A methionine, exposed on a helix between an arginine and a glutamate, is the most distinctive residue of this site on a DUF5082 domain-containing protein from Bacillota. It belongs to a long hydrophobic strip with charged edges, the surface faced by a 74-residue minibinder. All structures and binding effects described here were computed, and none was measured.

Target sequence: MASSSYYYNLYLKKKREVDDYEDNIRDLERILNRLGDMQGEIWDVNFEYEDLTHDLNKGVRHNSIFTSQANTHLNKKEKSVSQDRNLSRTQDGLEDEISRLNQLLNQAISSRDYYYSKYKAKKAEERAELARKLFGGG

Starting binder: SRRKRRRLKARMADLLVDVLDVLLKRGGGDDRDSIRRMRDAVKAGDFRAAISSGDPDSRFDVFPRAFIKIIAFL

The binder's first helix ran along the target's Val45, Met38 and Ile31, while its fourth lay against the stretch from target Gln83 to Leu94. Each round mutated the binder and compared the result with the reference, meaning the best design so far.

Round 1 paired Leu15→Lys with Ala66→Pro, and predicted affinity decreased sharply. Leu15, midway along the first helix, had rested against the target's Ile31, Arg34, Leu35 and Met38, while Ala66 only grazed target Asn86 and Thr90. The variant could not be placed reliably. Either a charge in a greasy patch or a proline in the fourth helix could have been responsible.

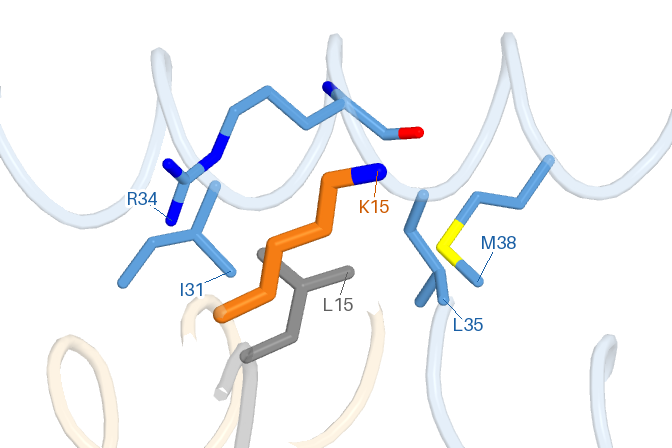
Leu15→Lys, with the variant laid onto the earlier pose, showing the old side chain in gray, the new in orange and target Ile31, Arg34, Leu35 and Met38 in blue. Dashes in these pictures mark polar contacts in a single prediction; only those that persist from model to model count as bonds in the text.

With Leu8→Ala and Leu15→Val, round 2 was expected to give a weaker binder. Leu8 had covered the target's Met38 and Glu41, which alanine hardly reached, and Val15 retained only target Arg34. Shortening both side chains probably left the hydrophobic strip poorly covered.

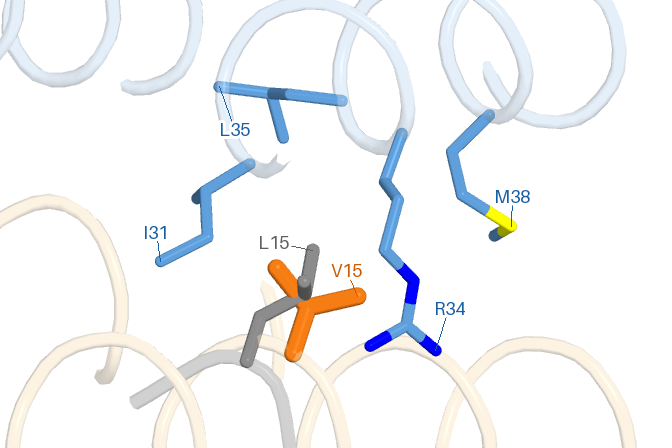
Leu15→Val beside target Ile31, Arg34, Leu35 and Met38.

Round 3, Leu8→Lys with Ala66→Leu, was predicted to be very harmful. Lys8 hydrogen-bonded to the backbone of target Glu41 but gave up Met38, and Leu66 leaned on target Asn86. The binder also lost contact with the target's Leu28, Leu35 and Leu94, suggesting that new polar interactions were poor compensation for nonpolar packing.

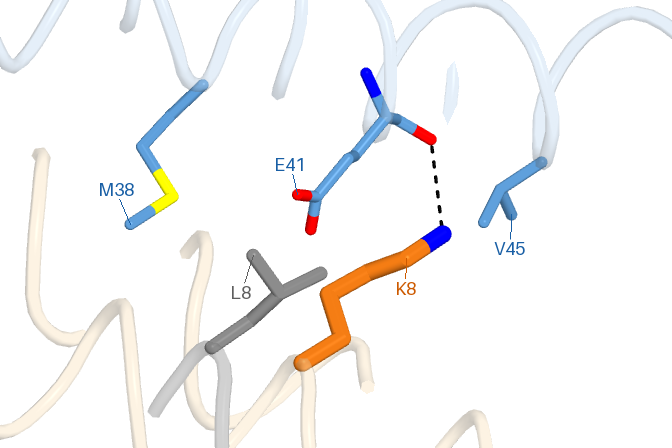
Leu8→Lys with target Met38, Glu41 and Val45.

Met12→Arg and Leu23→Ala decreased predicted affinity in round 4. Both sat on the first helix. Arg12 kept methionine's contact with target Met38 but not Leu35, and Ala23 fell short of target Glu97. The binder shifted, perhaps because a charged group suited the strip badly, though the shorter residue 23 may also have contributed.

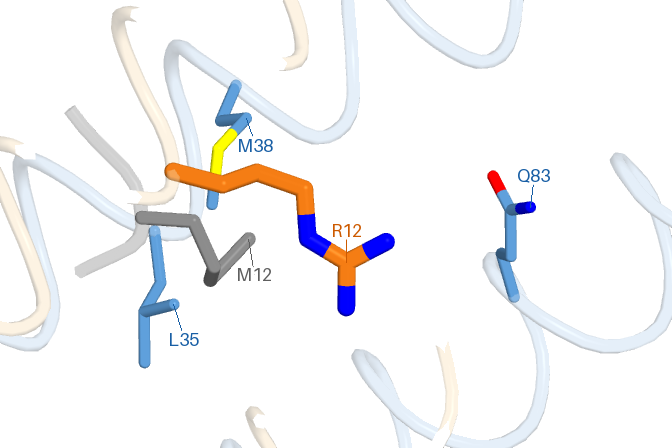
Met12→Arg near target Leu35, Met38 and Gln83.

Round 5 combined Lys4→Arg and Arg26→Lys and was expected to yield a stronger binder. Near the start of the first helix, Lys4 had only skimmed the target's Asp44 and Glu48, whereas the longer arginine formed a salt bridge with Glu48. At the other end, Lys26 let go of target Asn24 but kept the Glu97 salt bridge and Leu101 contact, still close to the like charge of Arg100. The extra ion pair was a plausible source of the gain, although neither mutation was tested alone. Both were carried forward in the new reference.

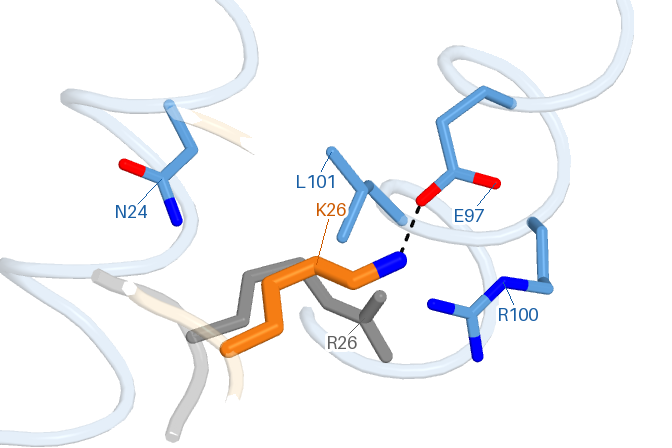
Arg26→Lys among target Asn24, Glu97, Arg100 and Leu101.

Val19→Phe and Val22→Trp, in round 6, left predicted affinity about the same. On the first helix, Phe19 added target Leu28 to the valine's Ile31 and Leu94, and Trp22 added a hydrogen bond to target Asp27. Meanwhile the binder's Asp18 and Leu23 lost packing. There seemed to be room for aromatic rings here but no net reward, and the reference stood.

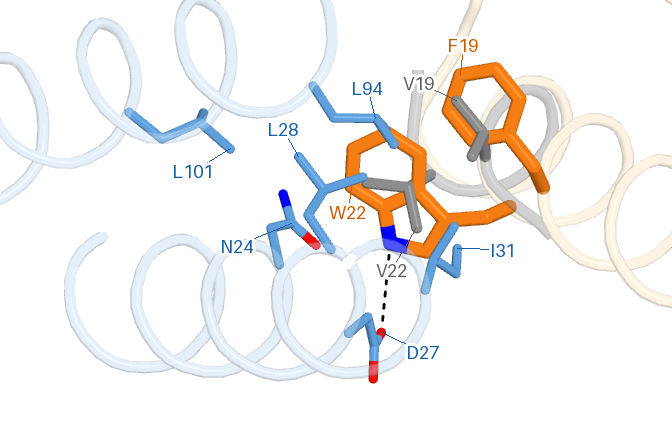
Val22→Trp and Val19→Phe with target Asn24, Asp27, Leu28, Ile31, Leu94 and Leu101.

Round 7 brought Leu15→Glu and Leu74→Phe, a pair predicted to be harmful. Glu15 formed a salt bridge with target Arg34 but abandoned Ile31 and Leu35. At the binder's C-terminus, Phe74 reached target Ile42 as well as Val45. Those additions apparently did not offset the lost hydrophobic contacts and the broken salt bridge between binder Lys26 and target Glu97.

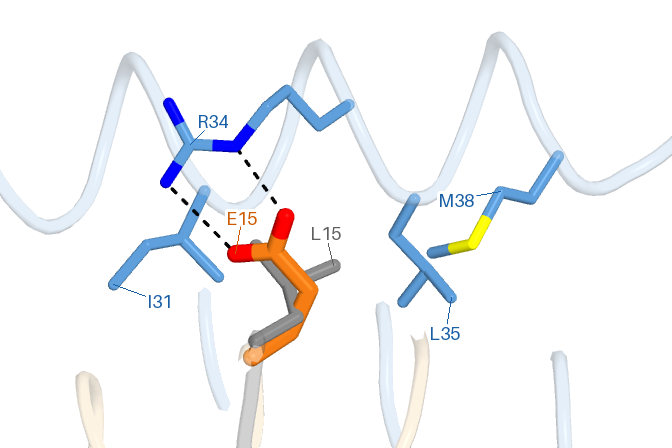
Leu15→Glu facing target Ile31, Arg34, Leu35 and Met38.

In round 8, Leu8→Lys with Phe67→Trp was expected to make a much weaker binder. In this reference Leu8 lay against the target's Glu41, Ile42 and Val45, and Phe67, on the fourth helix, against Thr90. No dependable binding arrangement emerged. Lysine at position 8 had now featured in two large predicted losses, though the bigger ring could also have crowded the interface.

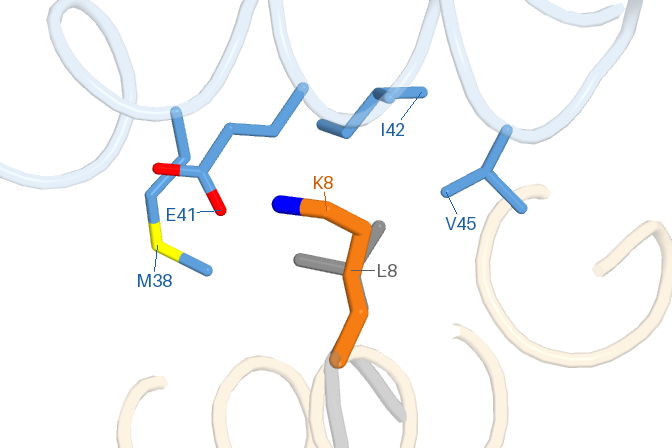
Leu8→Lys, with the variant superposed on the earlier pose, near target Met38, Glu41, Ile42 and Val45.

Arg59→Ser and Leu74→Glu lowered predicted affinity steeply in round 9. Arg59, in a binder loop, had formed a salt bridge with target Glu97 while lying against Arg100, and Leu74 had touched target Val45. Neither replacement held a lasting contact, and the binder adopted a different pose, plausibly because it had lost a foothold at each end of the site.

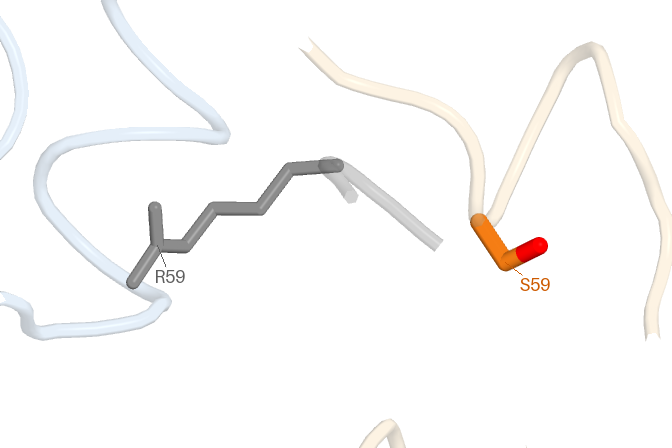
Arg59→Ser, with the old binder laid onto the new pose and no target residue close enough to draw.

Round 10, Ala66→Asn with Lys69→Gln, was predicted to be harmless. Asn66 touched target Arg89 in place of Asn86, and Gln69 only brushed target Gln83 and Asn86. This side of the fourth helix faced a polar edge, which probably explained its tolerance of amides. With nothing gained, neither was kept.

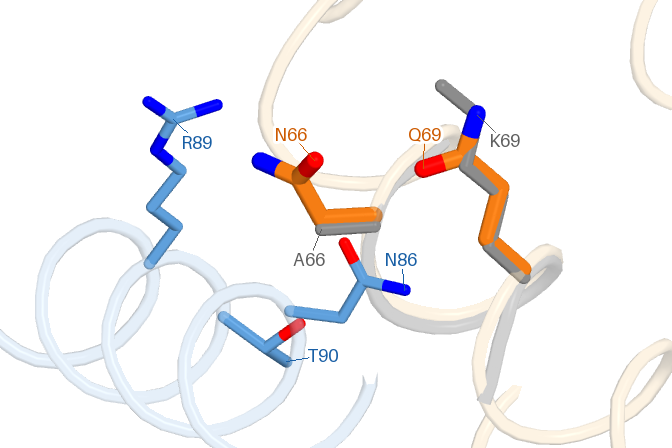
Ala66→Asn and Lys69→Gln beside target Asn86, Arg89 and Thr90.

For Leu15→Phe with Arg59→Phe, round 11 predicted a far weaker binder. Phe15 reached the target's Ile31, Arg34, Leu35 and Met38, but Phe59 had no stable partner to replace Glu97. The binder shifted, and its Leu8 and Val19 lost target Ile42 and Leu94 respectively. The ring at 15 may have wedged the helix outward, or the missing salt bridge may have let it slide.

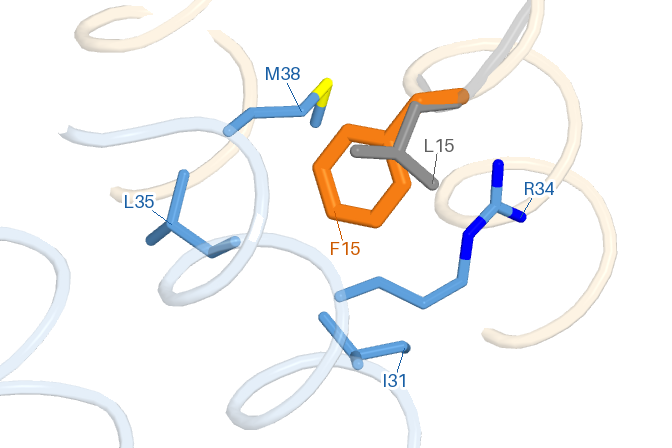
Leu15→Phe, with the old binder laid onto the new pose, against target Ile31, Arg34, Leu35 and Met38.

Predicted affinity fell in round 12, with Ala10→Leu and Ala66→Leu. Position 10, on the first helix, did not engage the target in either form. Leu66 moved from target Asn86 to Arg89 and Thr90, while binder Met12 lost target Ile42 and Val19 lost Leu94. A bulky hydrophobe at 66 seemed the likelier culprit, particularly as the polar asparagine had been tolerated.

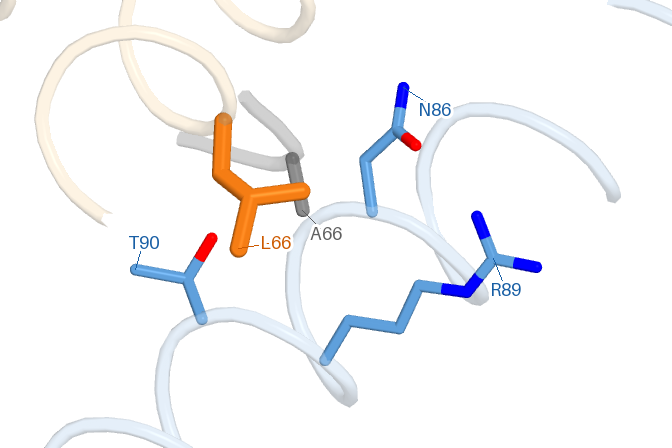
Ala66→Leu next to target Asn86, Arg89 and Thr90.

The round 13 mutations, Arg4→Ala and Arg11→His, were predicted to be harmful. Ala4 could not maintain the salt bridge with target Glu48. His11, further along the first helix, still touched target Met38 but lost the ion pair with Glu41. The result fitted a preference for long, positive side chains along this acidic edge.

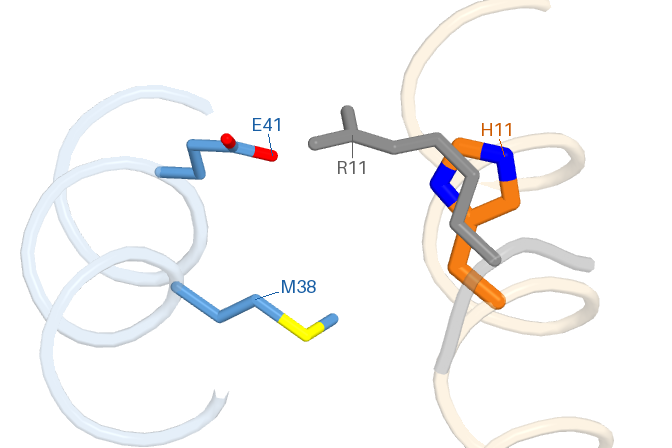
Arg11→His with target Met38 and Glu41.

Round 14 tried Leu15→Ile and Lys25→Ala, and predicted affinity dropped a long way. Ile15 exchanged target Leu35 for Met38, keeping Ile31 and Arg34. Ala25, late in the first helix, lost the salt bridge to target Asp27, and binder Arg4 also parted from target Glu48. Isoleucine branches closer to the backbone and may have seated the helix differently, but its effect could not be separated from the lost charge.

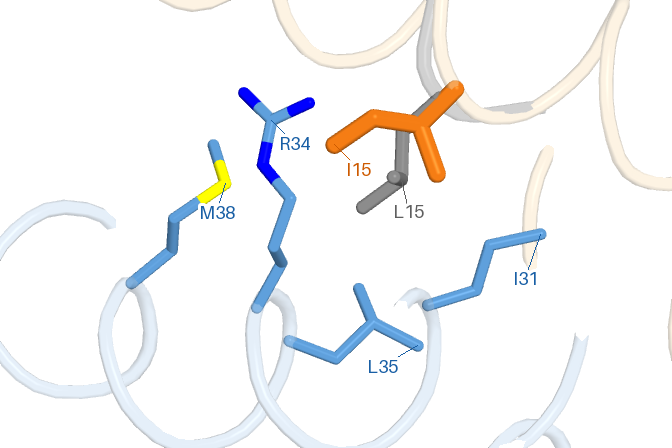
Leu15→Ile amid target Ile31, Arg34, Leu35 and Met38.

Val19→Ala and Ile70→Leu were predicted to be helpful in round 15. Ala19 kept target Ile31 and released Leu94. Leu70, on the fourth helix, had the same target partners as isoleucine: Ile42, Gln83, Asn86 and Leu87. Nearby, binder Phe67 gained target Leu35 and Phe73 gained a backbone hydrogen bond to Lys79, though other contacts disappeared. The contacts did not clearly explain the improvement, but both new residues favor helices more than their predecessors, which may have helped. This design became the reference.

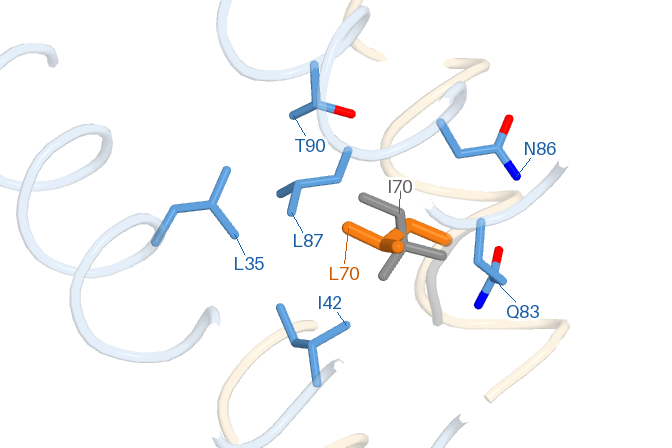
Ile70→Leu surrounded by target Leu35, Ile42, Gln83, Asn86, Leu87 and Thr90.

In round 16, Phe63→Ile and Phe73→Gly made little difference to predicted affinity. On the fourth helix, Ile63 still covered the target's Gly93 and Leu94, and Gly73 preserved the backbone hydrogen bond to target Lys79. Neither ring appeared essential, and the reference was retained.

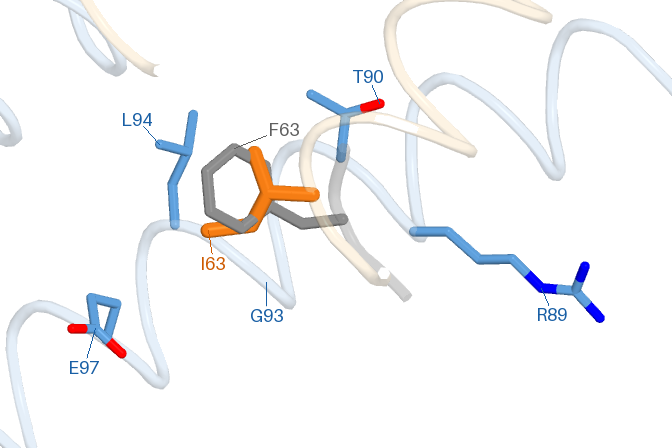
Phe63→Ile near target Arg89, Thr90, Gly93, Leu94 and Glu97.

Phe67→Leu and Lys69→Leu were predicted to be harmless in round 17. Leu67 lost target Leu35 but kept both the packing and the backbone hydrogen bond at Thr90. Position 69 remained at the fringe of target Gln83 and Asn86. A smaller hydrophobe seemed sufficient at 67, but neither mutation was adopted.

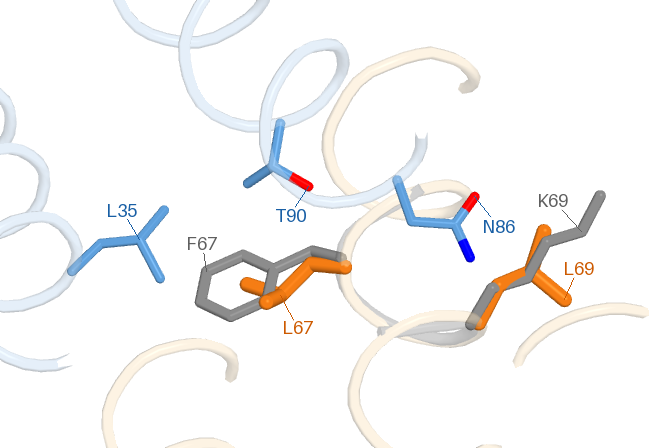
Phe67→Leu and Lys69→Leu with target Leu35, Asn86 and Thr90.

Round 18, with Arg5→Thr and Leu15→Tyr, was expected to produce a much weaker binder. Arg5, early in the first helix, had lain against target Val45, and Leu15 against the patch from Ile31 to Met38. The variant found no trustworthy placement. A large ring tipped with a hydroxyl may have fitted that patch poorly, though shortening residue 5 could also have mattered.

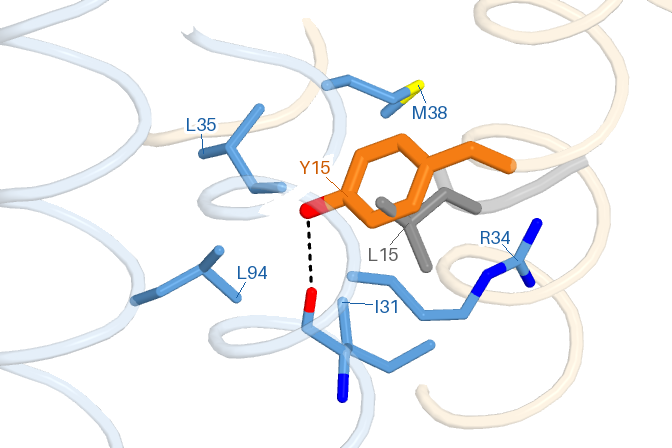
Leu15→Tyr with target Ile31, Arg34, Leu35, Met38 and Leu94.

Leu15→Pro and Ala19→Ser, in round 19, were predicted to be severely harmful. Both original residues had touched target Ile31, and without them no convincing complex was modelled. Proline probably disrupted the first helix as well as removing the leucine's packing, while serine placed a hydroxyl beside nonpolar surface.

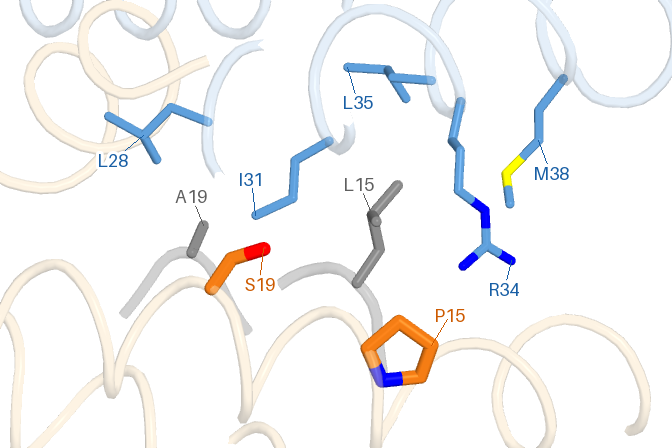
Leu15→Pro and Ala19→Ser, with the variant laid onto the earlier pose, near target Leu28, Ile31, Arg34, Leu35 and Met38.

The best design overall was the one from round 15, carrying Lys4→Arg, Val19→Ala, Arg26→Lys and Ile70→Leu. It was expected to be a far stronger binder than the start, and its interface was modelled with confidence.

Final binder: SRRRRRRLKARMADLLVDALDVLLKKGGGDDRDSIRRMRDAVKAGDFRAAISSGDPDSRFDVFPRAFIKLIAFL

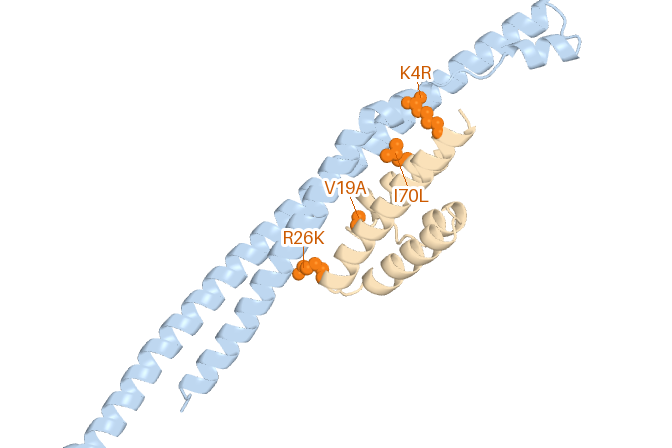
The final complex, with the target in pale blue, the binder in pale orange and side chains that differ from the start as orange spheres.

Taken together, and allowing that mutations always came in pairs, the predictions favored nonpolar coverage of the target's strip from Ile31 to Val45. Leucine at binder position 15 had the strongest support, since every variant replacing it fared worse, whether the substitute was smaller, larger, charged or merely branched differently. Leu8 and Met12 extended that coverage, with Ala19 over target Ile31 and Leu70 between target Ile42 and Leu87. Binder positions 63 and 67 accepted aliphatic residues in place of rings, and positions 69 and 73 were permissive.

Around the strip, the predictions favored long, positive binder side chains facing the target's acids: Arg4 near Asp44 and Glu48 (it paired with Asp44 in the final model), Arg11 at Glu41, Lys25 at Asp27, and Arg59 at Glu97. They argued against charges at binder positions 8, 12 and 15, proline within the contacting helices, leucine at 66, and giving up those peripheral salt bridges.